# A nanobody at the strand edge and helix of TsaE

A tyrosine near the amino terminus of TsaE marks a site where a strand offers backbone hydrogen bonds and a neighbouring helix offers both nonpolar and charged side chains. The target, from Bacteroidota, is a tRNA threonylcarbamoyladenosine biosynthesis protein, and the binder is a nanobody (VHH). All structures and outcomes here are computed predictions, plausible but untested by experiment.

Target sequence: MDYSIEYDLDDIGELASTLVQKADSKVLLFYGEMGVGKTTLIKSMVKSMGGHVSATSPTFSLVNEYPVKDDLVYHFDFYRINDPLEALDIGFEDYLGSGHWIFIEWPDIIEVLLPDEVVKIFLNQGKNRSRALDLELVNSN

Starting binder: EVQLVESGGGLVQAGESLRLSCAASGSLSGISFVGWYRQPPGKQREGVAAIIGGRIRIYAESVKGRFAISKANAKNTVYLQMNSLRPEDTAVYYCKVYINEVDYWGQGTQVTVSS

Predicted structure:
């Protein structure tokens, strides 16, 4: 079940809420070029889930933890790694097994470690304030 | 309470275009969802395109780049521009709006695309 979504940056809060509602897996992969808005969208999604994103909270360089209503979001950024073993070294498999939300930027290098049932979000480079993304949901059976 | 009337369907050849209209008979002020759905022969109804929050547009991947949803608020009308039509686009097309936690559906308009 694949969708294409067109939005304006002023509507990112409504988009974020929509993506959380549509997601049929708690493991979400965010694809797109540097500066396309992956992190901004993730923070808006955390906010829509009742969370607060603070720049002053201590985190590991590869993972951030955001408390949300009755749950957690683990936010991974794999931009700087070159080997999937670096993700395993920080216990990535334990995060995947936690039952909490897993949001992953730059997932290409660690795709071999991922479960089959994931949501994929492909952000496209936009012009001015217009943006588009492609959404790949897990097929419902 | 709200009535929706679809129009603009018909028989066309593959590669041609159609524009569907959905006129609402009641007030649509402040609606946050309008959408087009279709039911292909012998299949379940499926989502095609929607506008959420007035400006967010969602498309099924199968129609991306070929279909465009739009809304004319002054006319209480929603449009679906369908370009590069294919035989698999053959279906009854339905308009839906969501107002005050209630879904309102039109009666549908037939689109038939011959090869």
């Amino acid at each position: 079940m694949d969708y294409s979504i067109e939005y304006d940056l002023d509507d990112i809060g409504e988009l974020a809420s929509t993506l959380v509602q549509k997601a049929d897996s708690k493991v979400l992969l965010f694809y797109g070029e540097m500066g396309v808005g992956k992190t901004t969208l993730i923070k808006s999604m955390v906010k829509s889930m009742g969370g607060h994103v603070s720049a002053t909270s201590p985190t590991f360089s590869l993972v951030n933890e955001y408390p949300v209503k009755d749950d957690l979001v683990y936010h991974f950024d794999f931009y700087r790694i070159n080997d999937p073993l670096e993700a395993l070294d920080i216990g990535f498999e334990d995060y995947l097994g936690s039952g909490h939300w897993i949001f992953i930027e730059w997932p290409d290098i660690i795709e071999v470690l991922l479960p089959d049932e994931v949501v994929k979000i492909f952000l496209n480079q936009g012009k001015n304030r217009s943006r588009a993304l492609d959404l790949e949901l897990v097929n419902s059976n | 309470e709200v009535q929706l009337v679809e129009s603009g369907g018909g028989l066309v050849q593959a590669g041609e275009s159609l524009r569907l209209s959905c006129a609402a008979s009641g007030s649509l002020s402040g609606i946050s969802f309008v959408g087009w759905y279709r039911q292909p022969p012998g299949k379940q109804r499926e989502g095609v395109a929607a506008i959420i929050g007035g400006r967010i547009r969602i498309y099924a991947e199968s129609v991306k780049g070929r279909f465009a949803i739009s809304k004319a608020n002054a006319k209480n009308t929603v449009y679906l521009q369908m370009n590069s039509l294919r035989p698999e686009d053959t279906a009854v097309y339905y308009c839906k709006v969501y107002i005050n936690e209630v879904d309102y559906w039109g009666q549908g308009t037939q689109v038939t695309v011959s090869s």

Numbering is sequential along each chain and follows no antibody scheme. Binder Arg57, Tyr59 and Glu61 pair backbone to backbone with target Glu6, Ser4 and Asp2. Binder Ile58 rests on the target's Tyr3 and Ile5, while binder Ile56 reaches the helix. Each candidate carries replacements in the template, meaning the best binder so far.

## CDR2 between helix and strand

The first candidate carries p.Gly53Asp, at a CDR2 glycine that only grazes target Glu14. With this replacement, the binder likely ranks below the template. The model finds no reliable bound arrangement. Repulsion between the new carboxylate and target Glu14 may contribute, as may the loss of glycine's flexibility.

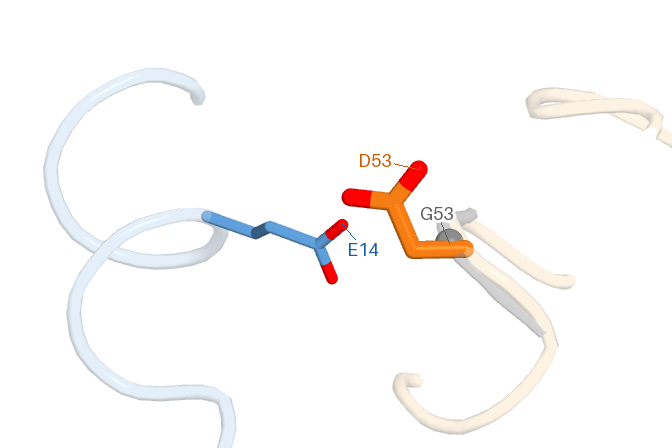
The p.Gly53Asp variant is laid onto the template's pose near target Glu14, with the old residue in gray, the new in orange and the target's in blue. Only one of the repeated predictions is pictured each time, with dashes for its possible hydrogen bonds; the discussion ignores those that don't recur across predictions.

In p.Arg57Asn, the residue replaced bonds through its backbone to target Glu6. This form is predicted to grip the target less tightly, and it cannot be placed with confidence. Asparagine is generally a poor strand former, which could unsettle the pairing.

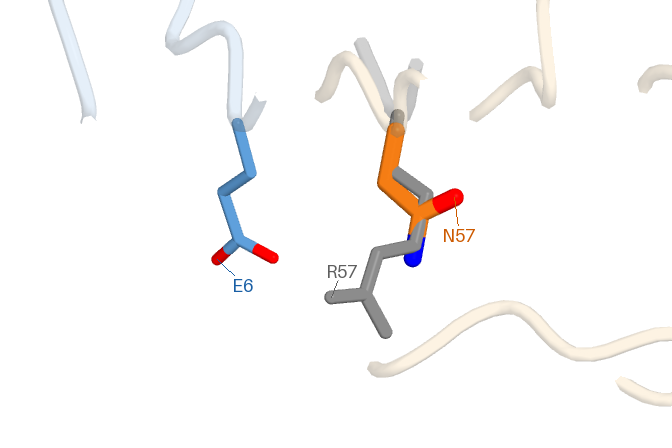
The p.Arg57Asn variant is superimposed on the template's pose beside target Glu6.

## CDR3 at the periphery

The replacement p.Tyr98Glu changes a CDR3 tyrosine that has no lasting contact with the target. The predicted consequence is strengthened binding, and Glu98 enters the template. The glutamate has no steady partner in this candidate either, so direct contacts do not explain the gain.

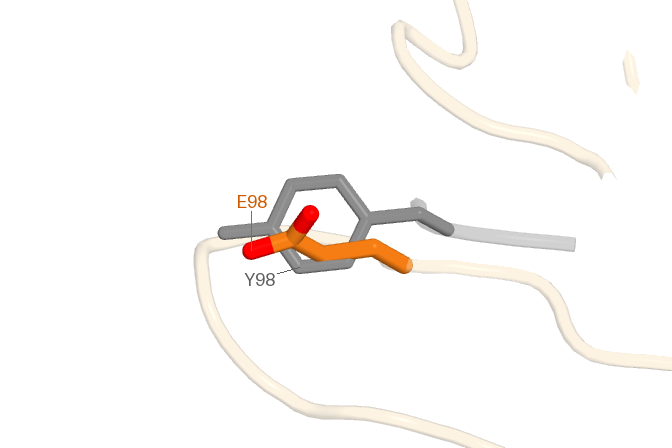
The site of p.Tyr98Glu is shown, with no target residue near enough to draw.

## The paired strand and its adjoining loop

The next candidate combines p.Gly53Ser/p.Tyr59His. The glycine brushes target Glu14, while the tyrosine pairs with the backbone of target Ser4 and lies against Glu6. For this binder, the combination is computed to be roughly binding-neutral, and it is not kept. Ser53 touches and hydrogen-bonds to target Glu14, His59 retains the backbone bond without the Glu6 packing, and binder Ile56 gains contact with target Tyr7. Gains and losses may offset each other.

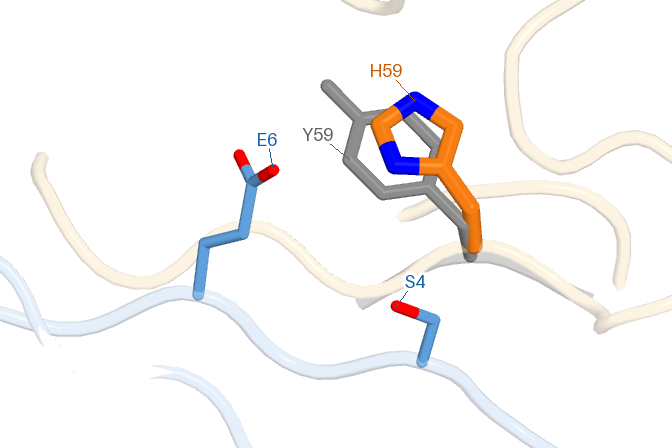
The p.Tyr59His replacement appears with target Ser4 and Glu6.

With p.Tyr59Asn, a small amide replaces the same tyrosine beside target Ser4 and Glu6. Predicted affinity declines steeply from that of the template. No dependable pose emerges, suggesting that this stretch needs a ring, or a residue better suited to a strand, to stay in register.

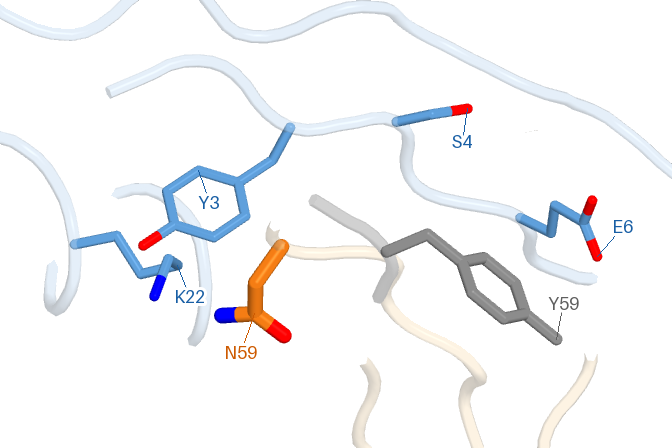
The p.Tyr59Asn variant is laid onto the template's pose among target Tyr3, Ser4, Glu6 and Lys22.

The replacement p.Gly53Asn returns to the glycine that skims target Glu14. Its modelled effect on binding is a large reduction, and the bound position becomes uncertain. Since asparagine is uncharged, repulsion alone cannot account for this position's sensitivity; crowding or altered loop shape may matter.

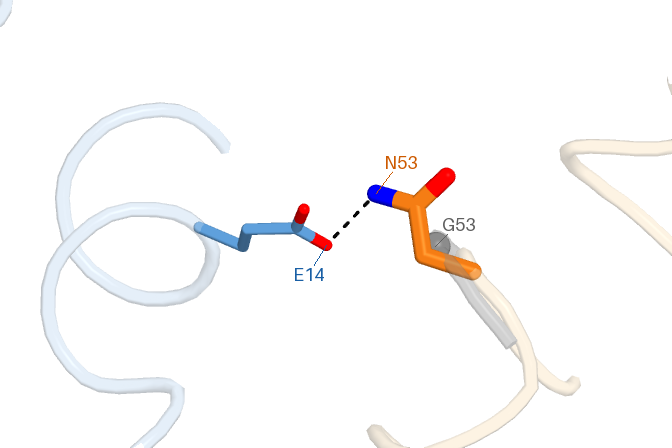
The p.Gly53Asn replacement is shown near target Glu14.

In p.Ile58Val/p.Tyr59His, neighbours change together: the isoleucine covering target Tyr3 and Ile5, and the tyrosine meeting target Ser4 and Glu6. With this pair, the binder likely ranks above the template, and both replacements are carried forward with Glu98. Val58 keeps both packing partners, and His59 keeps only the backbone bond. Binder Ile56 now touches target Tyr7, binder Ala60 touches target Tyr3, and binder Lys96 approaches the like-charged target Lys22. Smaller side chains may let the surfaces settle closer, though this candidate alone cannot divide the credit.

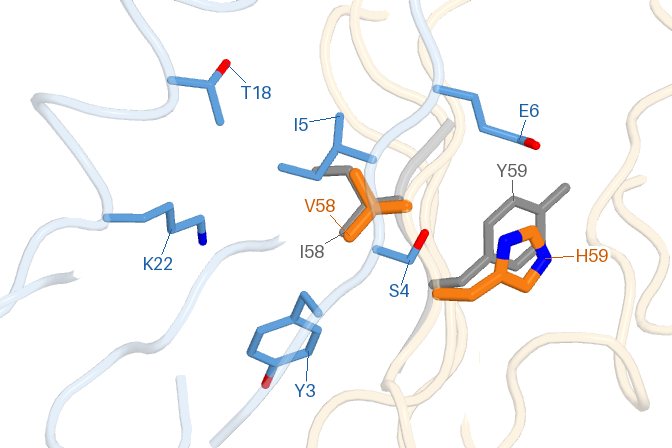
The p.Ile58Val/p.Tyr59His pair appears with target Tyr3, Ser4, Ile5, Glu6, Thr18 and Lys22.

The candidate p.Arg57Ser shortens the residue whose main chain pairs with target Glu6. This form is expected to grip about as tightly as the template, which stays unchanged. Serine makes the same backbone bond, implying that arginine's length and charge are dispensable.

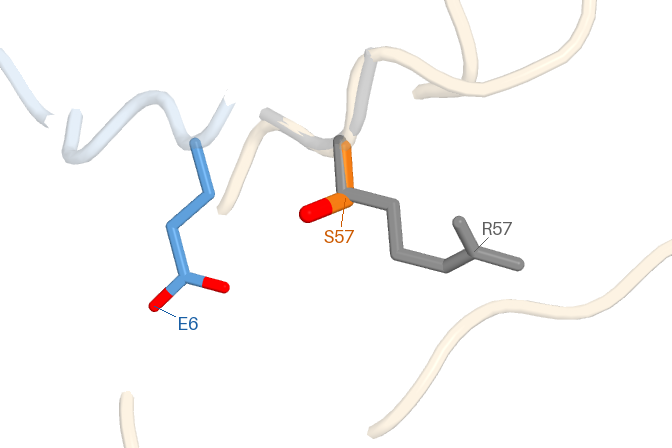
The p.Arg57Ser replacement is shown opposite target Glu6.

## The helix face

In p.Ile52Met, an unbranched side chain replaces a CDR2 isoleucine that leans on target Thr18. The computed consequence is greatly weakened binding. The model cannot settle on a complex, perhaps because isoleucine's compact, branched shape supports both the loop and its contact with the helix.

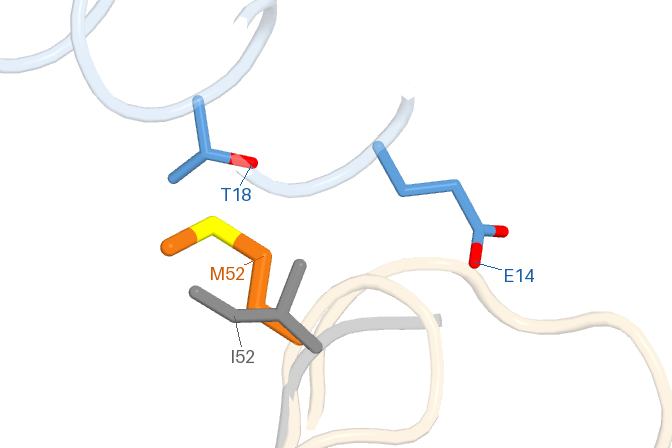
The p.Ile52Met variant is superimposed on the template's pose near target Glu14 and Thr18.

The replacement p.Gly53Phe puts a ring where glycine lightly meets target Glu14. For this binder, it is predicted to hinder binding. Phe53 lies against that glutamate, but binder Ile52 leaves target Thr18. The salt bridge that binder Glu98 makes to target Lys22 in the current template also disappears, and binder Lys96 no longer sits near that lysine. The added bulk seems to lever the binder away from the helix.

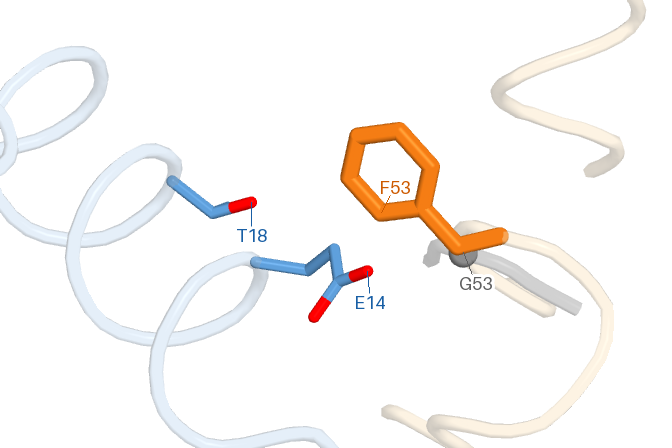
The p.Gly53Phe replacement appears with target Glu14 and Thr18.

## Side chains along the strand edge

With p.Arg57His, an imidazole enters the position bonded by its backbone to target Glu6. Expected affinity falls far below that of the template. There is no trustworthy pose to inspect, but a rigid ring close to the main chain may fit this position poorly.

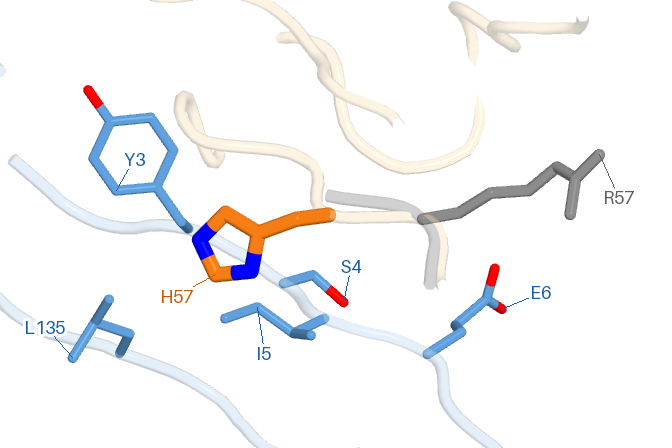
The p.Arg57His variant is laid onto the template's pose beside target Tyr3, Ser4, Ile5, Glu6 and Leu135.

The candidate p.Val58Ile restores the starting residue over target Tyr3 and Ile5 while retaining binder His59. Judged against the template, the predicted effect is a reduction in binding. Isoleucine touches the same partners, but binder Glu98 loses its salt bridge to target Lys22, and binder Lys96 is again more distant from it. This comparison isolates a benefit of valine: one extra methylene apparently changes how the binder sits.

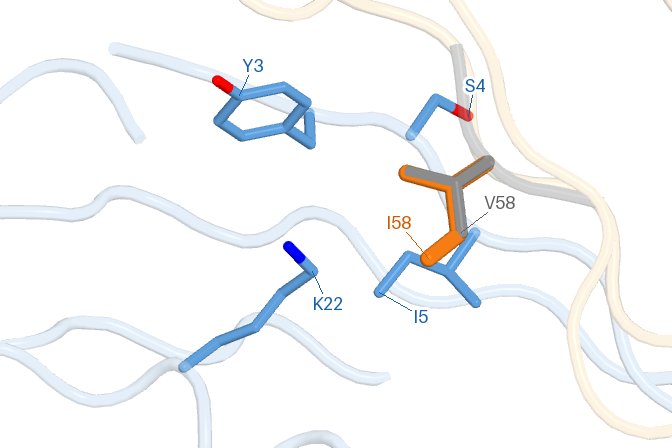
The p.Val58Ile replacement is shown among target Tyr3, Ser4, Ile5 and Lys22.

## Loop contacts across helix and strand

The pair p.Gly53Pro/p.Arg57Met alters both the glancing contact with target Glu14 and the residue paired with target Glu6. With these replacements, the binder likely ranks far below the template. Both local contacts survive, yet binder Arg55 no longer rests against target Asp11. Proline could distort the loop, although its effect cannot be separated from methionine's.

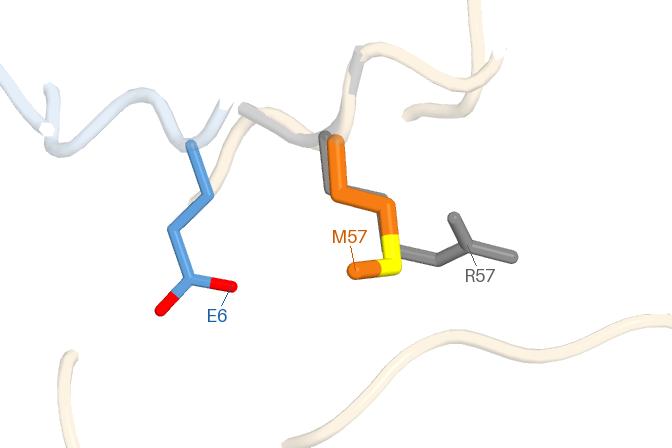
The p.Arg57Met replacement appears beside target Glu6.

The candidate p.Phe33Ser/p.Ile52Val trims a CDR1 phenylalanine lying against target Lys22 and the isoleucine on target Thr18. This form is modelled as gripping much less tightly, and no convincing complex is found. Lost nonpolar cover over the helix is a plausible cause, with either or both replacements responsible.

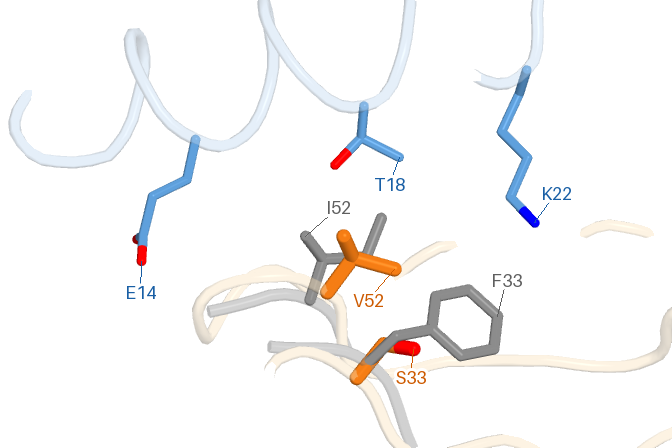
The p.Phe33Ser/p.Ile52Val variant is superimposed on the template's pose with target Glu14, Thr18 and Lys22.

In p.Gly53Arg, a long cationic side chain replaces the glycine at the fringe of target Glu14. The predicted consequence is sharply weakened binding. Arg53 lies along that glutamate and forms a salt bridge with it, but target Lys22 loses its bridge to binder Glu98 and its proximity to binder Lys96. As with phenylalanine, a local contact seems to come at the expense of the wider fit.

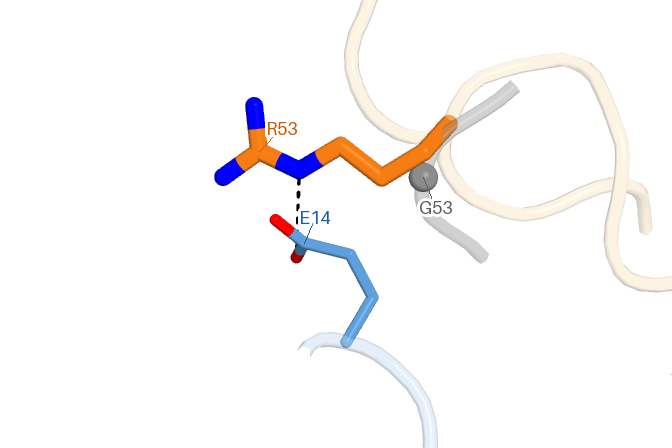
The p.Gly53Arg replacement is shown with target Glu14.

The replacement p.Arg57Gln places a flexible, neutral amide on the backbone that pairs with target Glu6. For this binder, it is computed to help binding, and Gln57 joins the template. The backbone bond persists, and binder Glu98 gains a hydrogen bond to target Gln21. Glutamine adds no contact of its own, so the benefit is probably indirect, perhaps a small adjustment in seating.

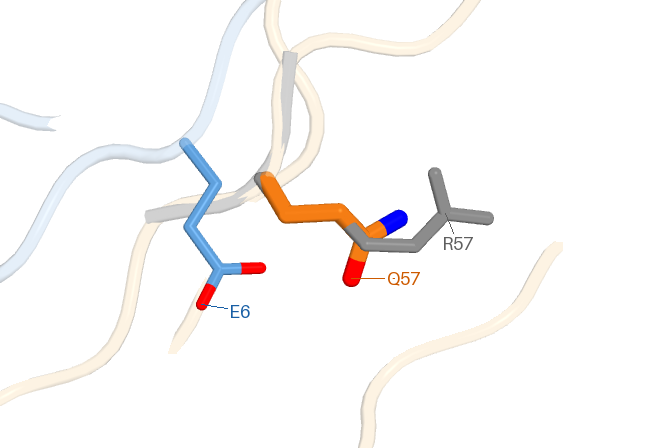
The p.Arg57Gln replacement appears opposite target Glu6.

The candidate p.Ser32Lys changes a CDR1 serine with no persistent target contact. Predicted affinity shows no real departure from the template, so serine stays. Lys32 reaches target Ser17 with a hydrogen bond, whose value may be offset by the cost of ordering and desolvating a long side chain.

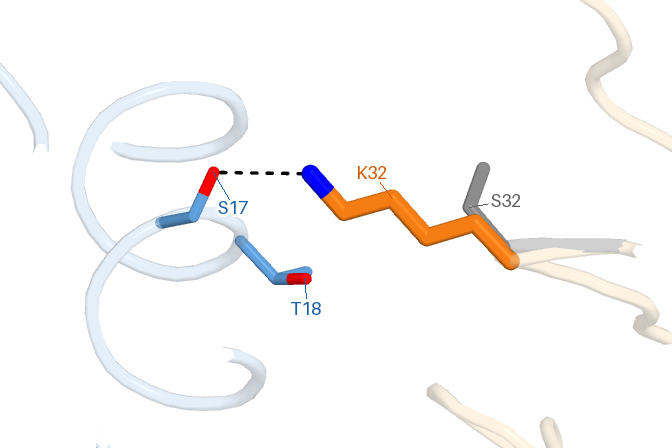
The p.Ser32Lys replacement is shown near target Ser17 and Thr18.

## The interface as a whole

The best design carries p.Arg57Gln/p.Ile58Val/p.Tyr59His/p.Tyr98Glu. It is predicted to bind far better than the starting nanobody, and its interface is modelled with confidence.

Final binder: EVQLVESGGGLVQAGESLRLSCAASGSLSGISFVGWYRQPPGKQREGVAAIIGGRIQVHAESVKGRFAISKANAKNTVYLQMNSLRPEDTAVYYCKVEINEVDYWGQGTQVTVSS

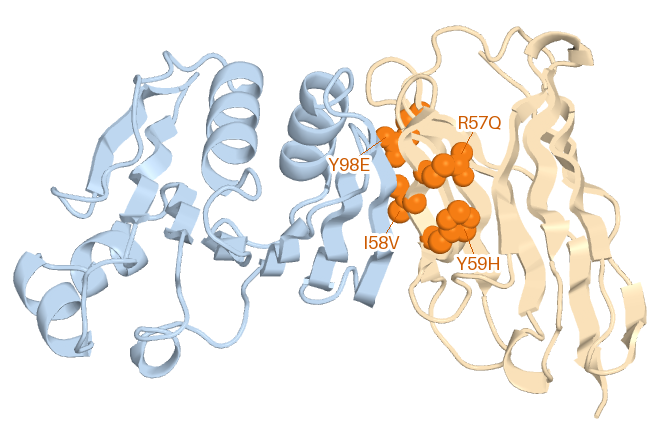
The whole final complex shows the target in pale blue and the binder in pale orange, with side chains that differ from the start as orange spheres.

The predictions favor a binder whose positions 57, 59 and 61 pair with the backbone of target Glu6, Ser4 and Asp2. Side chains matter even there. Position 57 does best with glutamine and accepts arginine or serine, but not asparagine or histidine. Position 59 accommodates a tyrosine or histidine ring and fares badly with asparagine. Between them, compact Val58 suits target Tyr3 and Ile5 better than isoleucine does.

Around this strand, binder Ile56 lies against target Tyr7, Asp11, Glu14 and Leu15, while binder Ile52 and Phe33 cover target Thr18 and Lys22. Complementary charges flank this packing: binder Arg55 bridges to target Asp8 and Asp11, and binder Glu98 engages target Gln21 and Lys22.

The predictions also favor keeping glycine at binder position 53, where only serine appears tolerated, and only in a paired replacement. They argue against methionine at 52, against trimming 33 and 52 together, and against added bulk that gains one local contact while disturbing the fit across strand and helix.